# Fitting a nanobody to a tetratricopeptide repeat protein

How can a binder cover a surface that is greasy in some places and charged in others? The target, a tetratricopeptide repeat protein from Methanospirillum sp., presents a mostly helical site where aliphatic side chains and tyrosine rings lie beside acidic and basic groups. Burying nonpolar surface can pay, but taking water from a polar group is costly unless it finds a new partner.

The target sequence, possibly one domain of the protein: MLPAGIATASPGLEGPVVDAVSFYNQAVDAAENGSYEEALVLVDKSLQIKPDFYLAQITKAGLLSRKGDYDEAEVLLKKAEQNHKDNPYILAAMASLYIET

The starting nanobody (VHH): EVQLVESGGGLVQTGDSLRLSCAASGSNLRLYPSAWFRQAPGKQRELVARVFPVFGTDYADFAKVRFTISRDTAKQTVYLQMSSLRPEDTAVYYCAVGEEDYDYWGQGTQVTVSS

Predicted structure:
């Protein structure tokens, strides 16, 4: 399966752009370009496919924190920790969030 | 396959500086988190510093003033600049990269700080 990788809004032959990793990569690219609302949409699509994708969970928490939605970010990271007990990146993200609040 | 190779450790004296390097292959450091951890004898592995896309860069309290994490994504290398080293910084330092559902770790590089 060939991922298109480039968003052209074409519904036809975009192939396997629908997997969780592809949406995550697009979300990171959108966030780096300052398109944070688009990044939230994309990371949510990633999580719809793979709800326990820890990179997407942490990235969403980061996007929420940038909006000032710290309580929502905390809830998300705690859920991620339950699914990925002792994951060092989740633990580090939680610690960083508590410092900001 | 992601492979991580740390280098730059060694035996130094209190007050010295060291720069650790982590050469990453098979990963895209721009898209994936990277971090330095350390483990002293008899202690649990602990975060030193991390870079996480979108979330940002962060440091453990003991590292905030004395250590700096950086990356050269063109060279796929993660660095840890350590200054004002103390005996309690003695540990094996590990580079880590998160990819999808897996965390990849290097073999570690020993840093020993003598009095």
């Amino acid at each position: 399966m060939l991922p298109a990788g480039i968003a052209t809004a074409s519904p036809g032959l975009e192939g396997p752009v629908v997997d969780a990793v592809s949406f995550y990569n697009q979300a990171v690219d959108a966030a780096e370009n300052g398109s944070y609302e688009e990044a939230l949409v994309l990371v949510d699509k990633s999580l719809q496919i793979k709800p326990d994708f820890y990179l997407a969970q942490i990235t969403k928490a980061g996007l929420l924190s940038r909006k000032g939605d710290y309580d929502e970010a905390e809830v998300l990271l705690k859920k991620a920790e339950q699914n990925h007990k002792d994951n060092p990146y989740i633990l580090a993200a939680m610690a960083s969030l508590y410092i900001e609040t | 396959e992601v492979q991580l190779v740390e280098s730059g450790g060694g035996l130094v004296q209190t007050g010295d500086s060291l720069r650790l390097s982590c050469a990453a292959s098979g990963s895209n450091l721009r898209l994936y988190p990277s971090a330095w951890f350390r483990q002293a004898p008899g202690k649990q592995r602990e975060l030193v510093a991390r870079v996480f896309p979108v979330f940002g860069t962060d440091y453990a309290d003991f590292a905030k003033v004395r250590f700096t994490i950086s990356r050269d994504t063109a060279k796929q290398t993660v660095y840890l600049q350590m200054s004002s080293l103390r005996p309690e910084d003695t540990a094996v330092y590990y580079c880590a990269v998160g990819e999808e559902d897996y965390d990849y770790w290097g073999q570690g590089t020993q840093v020993t700080v003598s009095s």

All structures and binding effects described here are computed, and none has been measured. Residues are numbered sequentially along each chain, not by an antibody scheme, and CDR1, CDR2 and CDR3 are the nanobody's binding loops. Every change is made in the binder. Each candidate is built from and compared with the reference, the best design so far, which is initially the starting nanobody.

## 1. Tyr32Thr, Ser34Leu and Phe55Asn

In CDR1, Tyr32 packs against target Tyr24 and Leu55, and Ser34 grazes target Tyr89. In CDR2, Phe55 covers target Ala61, Gly62 and Ala93. What happens when all three are replaced?

Prediction: The modelled interface deteriorates, and the reference stays. The candidate has no reliable docked position, so its contacts are unknown. Lost nonpolar surface may matter, but no single change can be blamed.

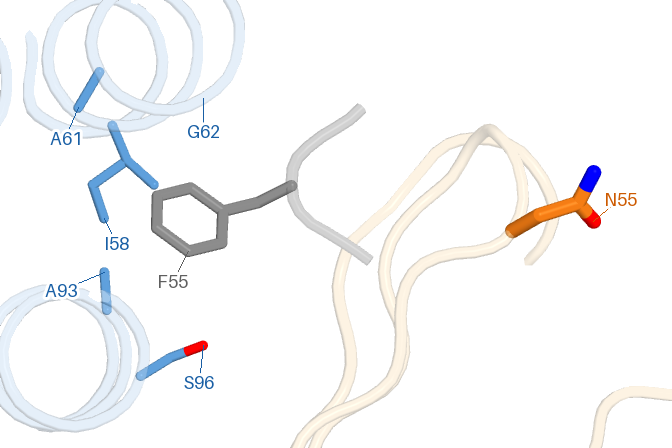
Phe55Asn, laid onto the reference pose near target Ala61, Gly62 and Ala93, with the old side chain gray, the new one orange and target residues blue. In every panel, a dashed line is a polar contact in that particular model; only those that persist from model to model count as bonds in the text.

## 2. Leu31Phe, Phe55Ile and Asp58Lys

Leu31 in CDR1 rests on target Asn25 and Val28, with a backbone hydrogen bond to target Tyr24. In CDR2, Phe55 covers target Ala61, Gly62 and Ala93, while Asp58 brushes target Ala92 and Ser96. How does moving a ring between loops and reversing a charge work out?

Prediction: The candidate is predicted to bind far more tightly and becomes the reference. The binder shifts. Phe31 retains the leucine's contacts and adds target Asp29, Ile55 meets target Ile58 and Gly62, and Lys58 has no lasting partner. Binder Asp103 gains a hydrogen bond to the backbone of target Ile90. A closer fit in both loops is plausible, though the credit cannot be divided.

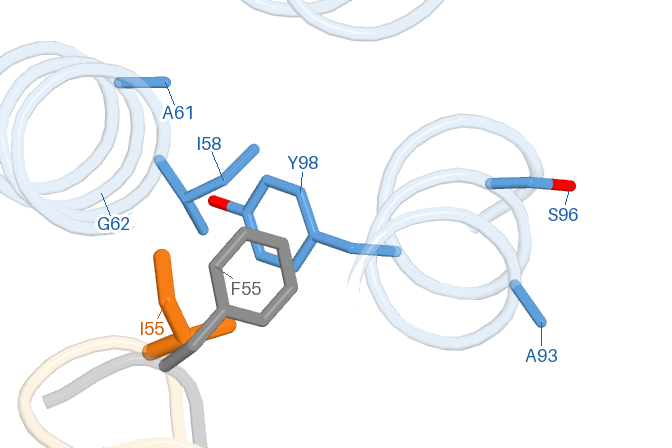
Phe55Ile among target Ile58, Ala61, Gly62 and Ala93.

## 3. Asp101Glu

Asp101 in CDR3 forms a salt bridge with target Lys50. What does one more methylene do?

Prediction: The modelled interaction gets weaker, so the change is dropped. Glu101 keeps the bridge, but the binder moves, parting its Asp103 from target Ile90 and its Phe52 from target Met94. In this setting, the extra length may be accommodated at the expense of other contacts.

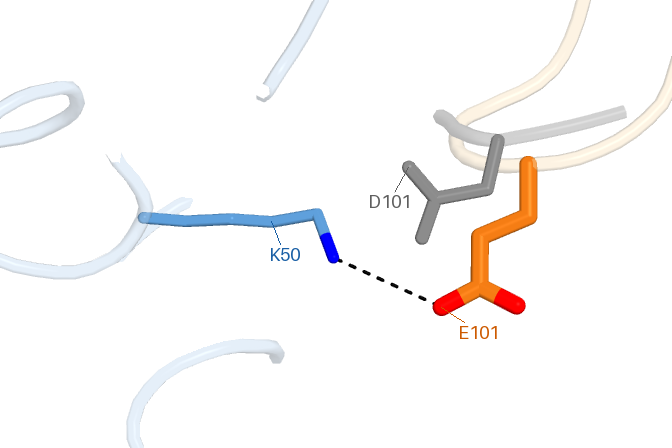
Asp101Glu beside target Lys50, with the old binder laid onto the new pose.

## 4. Ser34His and Phe52Ser

Ser34 in CDR1 has no consistent partner, whereas Phe52 in CDR2 packs against target Leu55, Ile58 and Met94. How does the binder fare with a ring added at one position and removed at the other?

Prediction: The pair is computed to be unfavorable and is not kept. The pose shifts, His34 only skims target Tyr89, and Ser52 makes no stable contact. Uncovering the nonpolar patch is the likely cost, although neither change is tested alone.

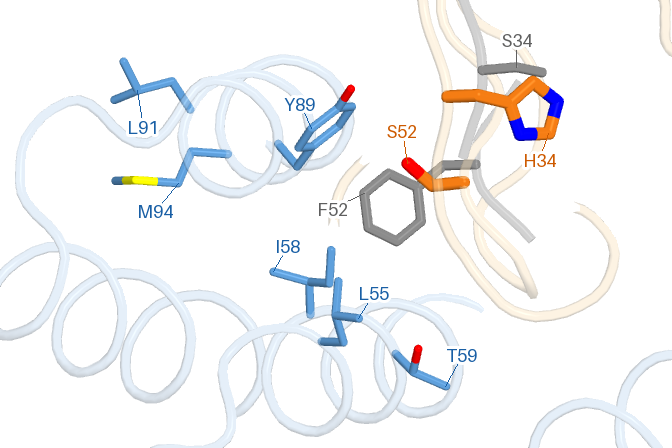
Phe52Ser and Ser34His near target Leu55, Ile58, Tyr89 and Met94.

## 5. Gly98Thr

Gly98 in CDR3 has no steady contact in this reference. What comes of giving it a small, branched, polar side chain?

Prediction: Weaker binding is predicted, and the reference stands. Thr98 packs against target Tyr89 and hydrogen-bonds to it, but the binder shifts and its Asp103 loses target Tyr89 and Ile90. The new contacts apparently fail to repay those displaced.

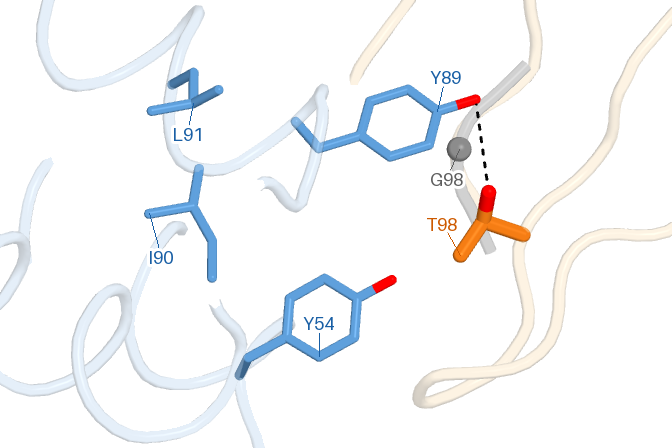
Gly98Thr near target Tyr54, Tyr89 and Ile90.

## 6. Phe31Ile, Val54Ile and Gly98Glu

Phe31 lies across target Asn25, Val28 and Asp29, its backbone bonded to target Tyr24. Val54 in CDR2 touches target Val28, Ala31 and Thr59, and Gly98 has no regular partner. What do two isoleucines and an acid bring?

Prediction: The modelled interface deteriorates sharply, and the candidate is set aside. No dependable pose emerges. Losing the ring at 31 or placing a charge at 98 could each be costly, but the causes cannot be separated.

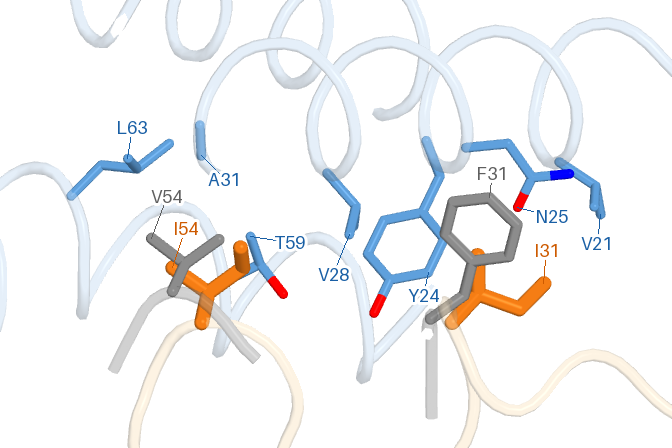
Val54Ile and Phe31Ile near target Asn25, Val28, Ala31 and Thr59.

## 7. Val54Phe

Val54 sits against target Val28, Ala31 and Thr59. How does this part of the site respond to an aromatic ring?

Prediction: The modelled interface improves, making this the reference. Phe54 reaches target Ala31, Tyr36 and Leu63, with a backbone hydrogen bond to target Glu32. The ring probably covers nonpolar surface that valine covers less well. The binder also resettles: Asp103 leaves target Tyr89 and Ile90, while binder Pro33 and Ala35 meet target Tyr89 and framework Phe37 meets target Pro88.

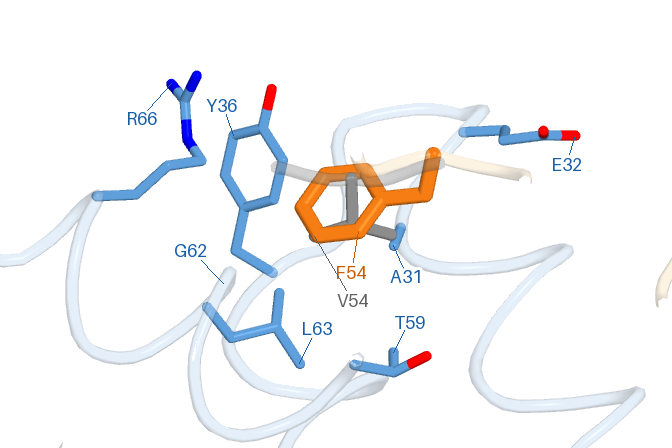
Val54Phe among target Ala31, Glu32, Tyr36 and Leu63.

## 8. Ser34Glu, Ile55Leu and Gly98Val

Ser34 grazes target Tyr89, to which Gly98 now makes a backbone hydrogen bond. Ile55 lightly touches target Ile58, Thr59 and Gly62. What follows from adding an acid and two different aliphatic side chains?

Prediction: The combination is computed to be unfavorable, leaving the reference in place. Leu55 packs against target Ile58 and Val98 against target Leu55 and Tyr89, while Glu34 makes little contact. Binder Ala96, Glu99 and Glu100 lose contacts with target Tyr89, Tyr54 and Lys50, respectively. Those losses or the unpaired acid may outweigh the added packing.

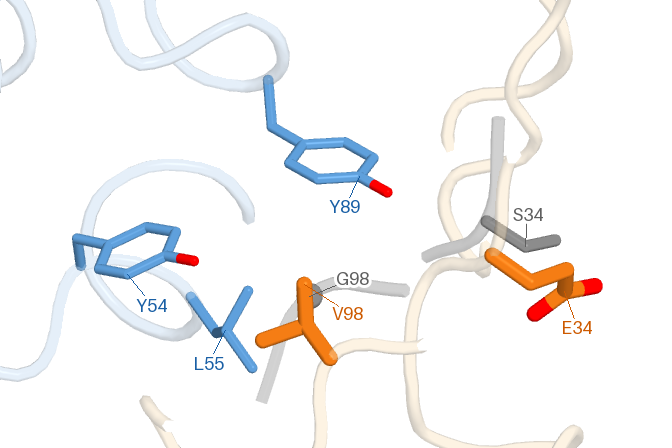
Gly98Val and Ser34Glu near target Tyr54, Leu55 and Tyr89.

## 9. Tyr32Asn

Tyr32 in CDR1 leans on target Tyr24 and Leu55. What is the effect of a small amide in its place?

Prediction: The modelled interaction gets stronger, and Asn32 joins the reference. It only brushes target Leu55, and binder Gly98 loses its hydrogen bond to target Tyr89. The contacts do not explain the gain.

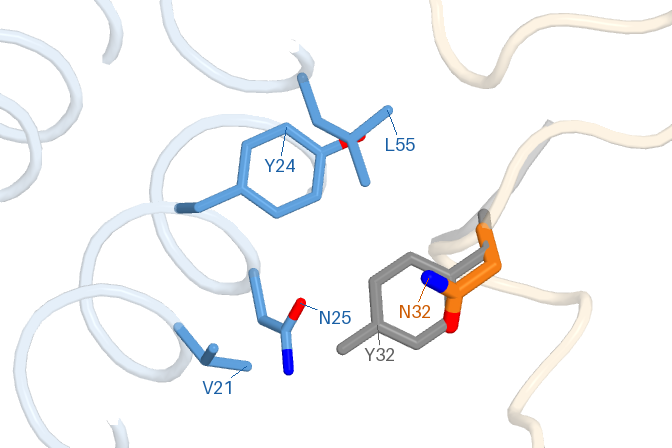
Tyr32Asn near target Tyr24 and Leu55.

## 10. Phe52Val and Glu100Ser

Phe52 spans target Leu55, Ile58 and Tyr89. Glu100 in CDR3 lies against target Val21, Lys50 and Phe53 and forms a salt bridge with that lysine. What happens when both shrink?

Prediction: This candidate is predicted to bind more weakly and is discarded. Val52 retains only target Tyr89, and Ser100 only target Phe53. Both the reduced packing and the missing salt bridge could contribute.

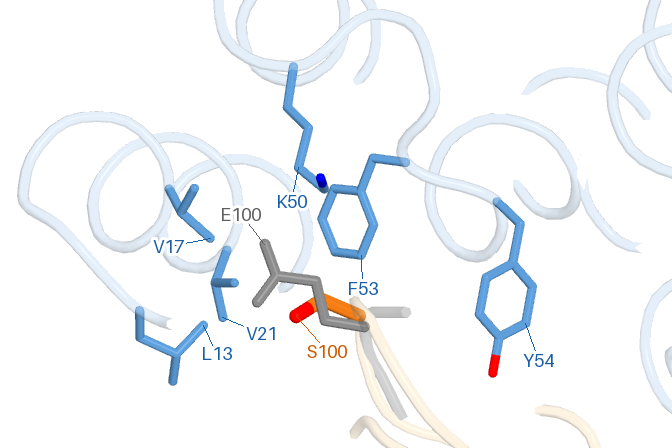
Glu100Ser near target Val21, Lys50 and Phe53.

## 11. Pro33Ala, Phe54Val and Asp101Glu

Pro33 in CDR1 packs against target Leu55 and Tyr89. Phe54 contacts target Ala31, Glu32, Tyr36, Leu63 and Arg66, and Asp101 pairs with target Lys50. How do two smaller side chains and a longer acid perform together?

Prediction: The modelled interface deteriorates, and none of the changes is kept. In a shifted pose, Ala33 meets target Met94, Val54 meets target Thr59, Gly62 and Leu63, and Glu101 holds the bridge. Binder Ala35, Phe37 and Arg50 lose their packing around target Pro88 and Tyr89. Removing Phe54 probably contributes, given candidate 7.

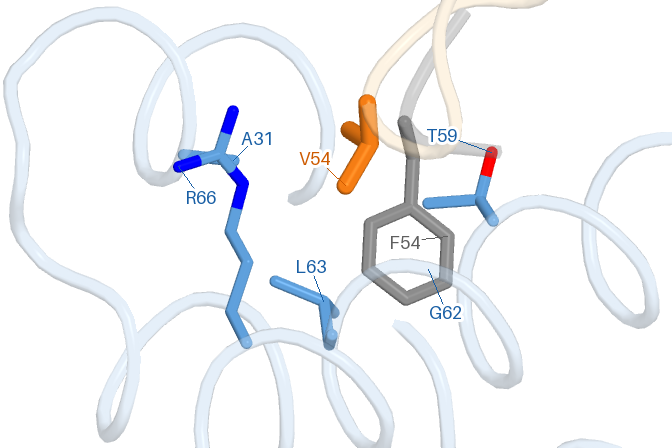
Phe54Val near target Ala31, Thr59, Gly62 and Leu63, with the old binder laid onto the new pose.

## 12. Phe31Ala

Phe31 covers target Asn25, Val28 and Asp29 and makes a backbone hydrogen bond to target Tyr24. What happens with just a methyl group here?

Prediction: Far weaker binding is predicted, so Phe31 stays. The complex cannot be placed with confidence. Alanine has the same backbone groups, which suggests that side-chain bulk is what anchors this position.

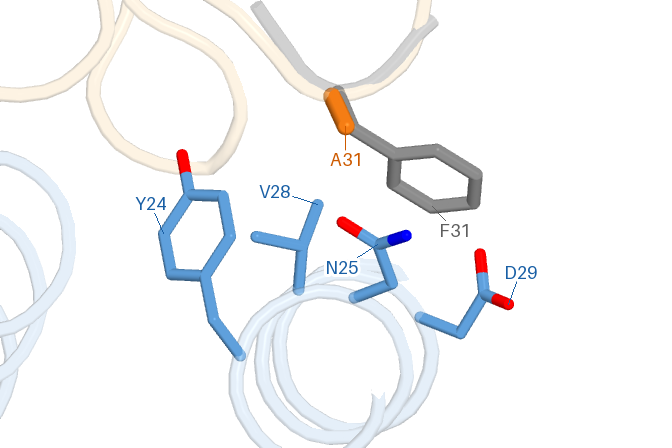
Phe31Ala, laid onto the reference pose beside target Tyr24, Asn25, Val28 and Asp29.

## 13. Phe31Ser

The same ring lies over target Val28 and the polar target residues Asn25 and Asp29. How does a small hydrogen-bonding side chain compare?

Prediction: The change is computed to be strongly unfavorable and is dropped. Again there is no trustworthy pose. A hydroxyl apparently cannot replace the surface that a large side chain buries.

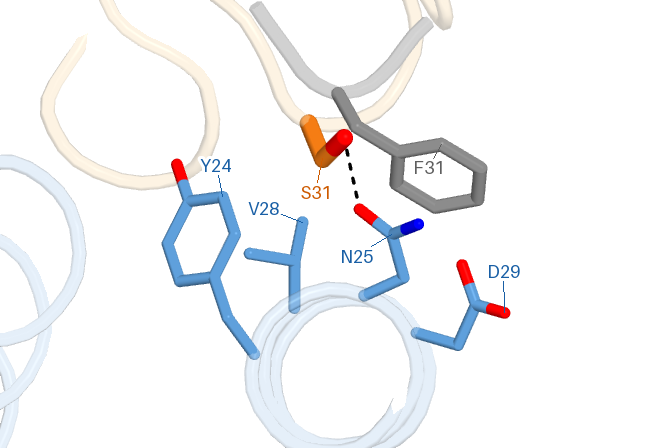
Phe31Ser beside target Tyr24, Asn25, Val28 and Asp29.

## 14. Gly98Thr

Gly98 now lightly touches target Tyr54, Leu55 and Tyr89. What does threonine do in these surroundings?

Prediction: The modelled interaction is about as strong as before, and the reference is retained. Thr98 packs against target Leu55, while binder Glu99 loses a backbone hydrogen bond to target Tyr54 and binder Glu100 loses packing with target Lys50. Gains and losses seem to cancel. Comparison with candidate 5 suggests that a change's effect depends on the rest of the binder.

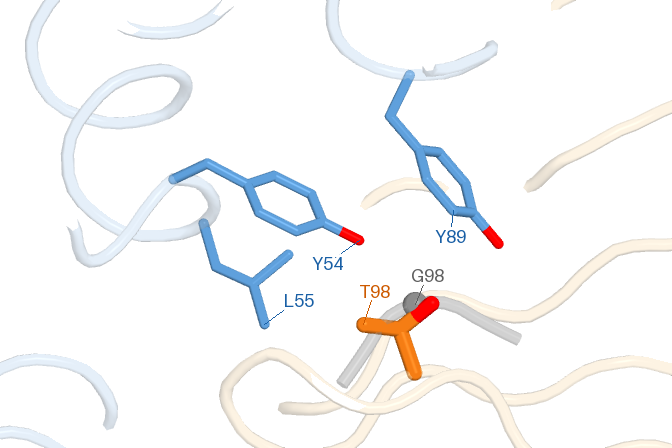
Gly98Thr near target Tyr54, Leu55 and Tyr89.

## 15. Arg30Pro

Arg30 in CDR1 forms salt bridges with target Asp29 and Glu32. What does proline do here?

Prediction: The modelled interaction gets much weaker, and Arg30 remains. No credible pose is found. Proline removes the charge that complements these acids and also constrains the backbone next to Phe31, so either effect could be responsible.

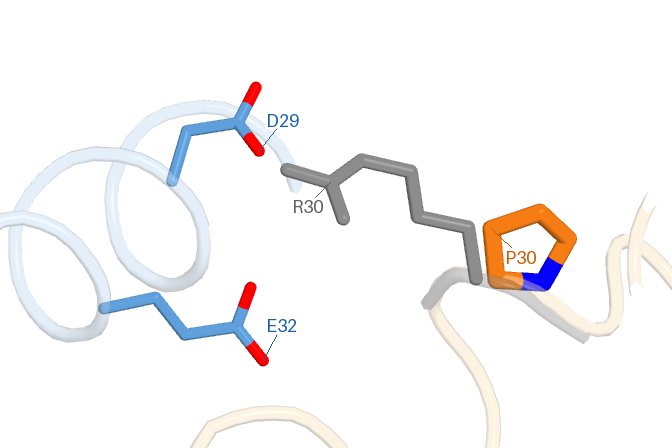
Arg30Pro, laid onto the reference pose near target Asp29 and Glu32.

## 16. Phe31Tyr

Phe31 rests on target Asn25, Val28 and Asp29, with its backbone bond to target Tyr24. What difference does a hydroxyl on the ring make?

Prediction: Predicted binding is essentially unchanged, and the reference keeps Phe31. Tyr31 preserves these contacts and adds a hydrogen bond to target Asp29. That bond may merely repay the cost of taking both groups out of water.

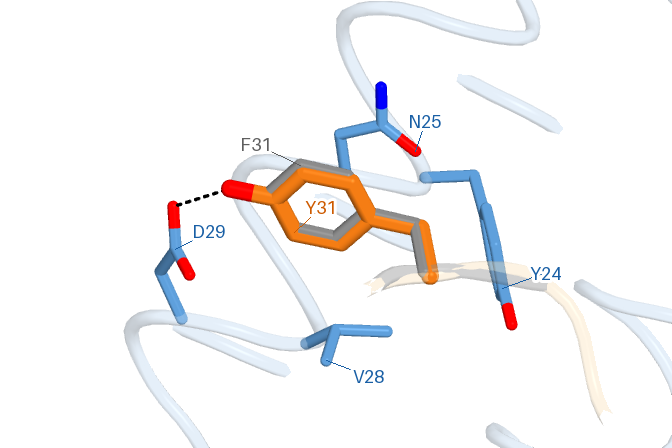
Phe31Tyr beside target Tyr24, Asn25, Val28 and Asp29.

## 17. Gly98Val and Asp101Glu

Gly98 skims target Tyr54, Leu55 and Tyr89, and Asp101 bridges to target Lys50. What results from enlarging both CDR3 residues at once?

Prediction: The modelled interface improves, and both changes enter the reference. Val98 packs against target Leu55 and Tyr89. Glu101 keeps the bridge, lies against target Phe53 and Tyr54, and hydrogen-bonds to the latter's backbone, perhaps making up for contacts lost by binder Glu99 and Glu100. Each change has appeared in candidates predicted to be weaker, so the benefit may depend on their pairing or on the current reference.

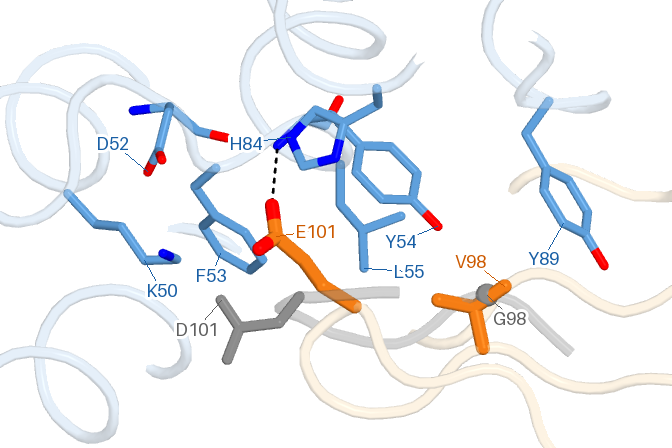
Asp101Glu and Gly98Val among target Lys50, Phe53, Tyr54, Leu55 and Tyr89.

## 18. Phe52Asp, Pro53Leu and Phe54Glu

In CDR2, Phe52 covers target Leu55, Ile58 and Tyr89, and Pro53 touches target Val28. Phe54 meets target Ala31, Tyr36 and Leu63, with a backbone bond to target Glu32. How do two acids flanking a leucine fare?

Prediction: The candidate is predicted to bind far more weakly, and the reference holds. Its pose is too uncertain to yield contacts. Carboxylates probably suit these nonpolar patches poorly, and removing proline may also reshape the loop.

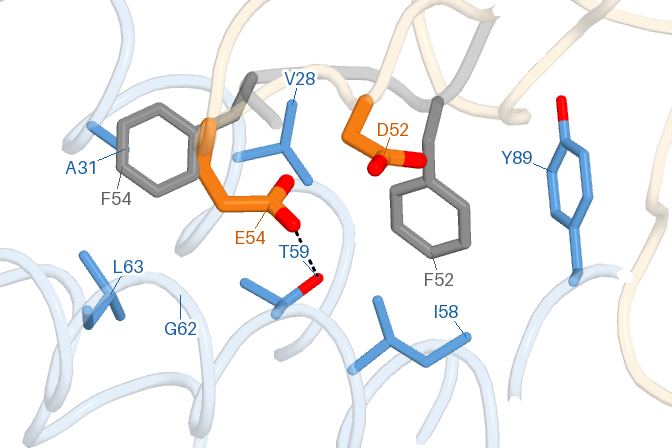
Phe54Glu and Phe52Asp near target Ala31, Leu55's neighbor Ile58, Leu63 and Tyr89.

## What the predictions favor

The best design overall is candidate 17: EVQLVESGGGLVQTGDSLRLSCAASGSNLRFNPSAWFRQAPGKQRELVARVFPFIGTKYADFAKVRFTISRDTAKQTVYLQMSSLRPEDTAVYYCAVVEEEYDYWGQGTQVTVSS

It carries Leu31Phe, Tyr32Asn, Val54Phe, Phe55Ile, Asp58Lys, Gly98Val and Asp101Glu. Its interface is modelled with confidence, and it is predicted to bind far more tightly than the starting nanobody.

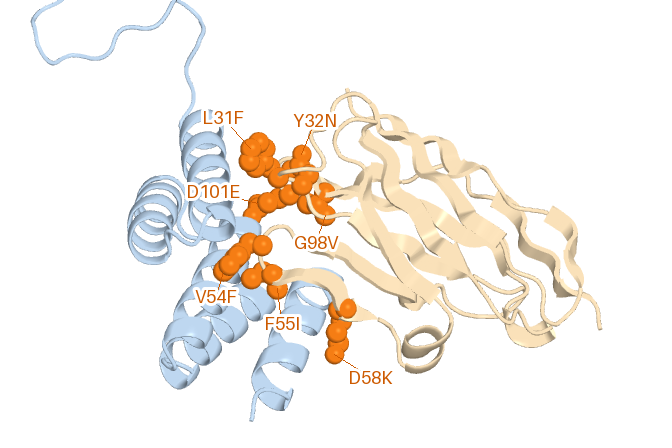
The final complex, with the target pale blue, the binder pale orange and side chains that differ from the start as orange spheres.

The predictions favor large rings at three binder positions: Phe or Tyr at 31 over target Asn25, Val28 and Asp29, Phe52 over target Leu55, Ile58 and Tyr89, and Phe54 against target Ala31, Tyr36 and Leu63. Binder Pro33 and Val98 add compact nonpolar packing around target Leu55 and Tyr89. At 32, asparagine is preferred to tyrosine despite making less contact.

Complementary charges flank this core, with binder Arg30 facing target Asp29 and an acid at 101 facing target Lys50. Glutamate there is favored only in the candidate that also has Val98.

The predictions argue against small residues at 31 and proline at 30. On evidence that comes mostly from combined changes, they also disfavor shrinking 52 or 54 or making them acidic. An added hydrogen bond is no guarantee of a predicted gain, especially when it displaces contacts elsewhere.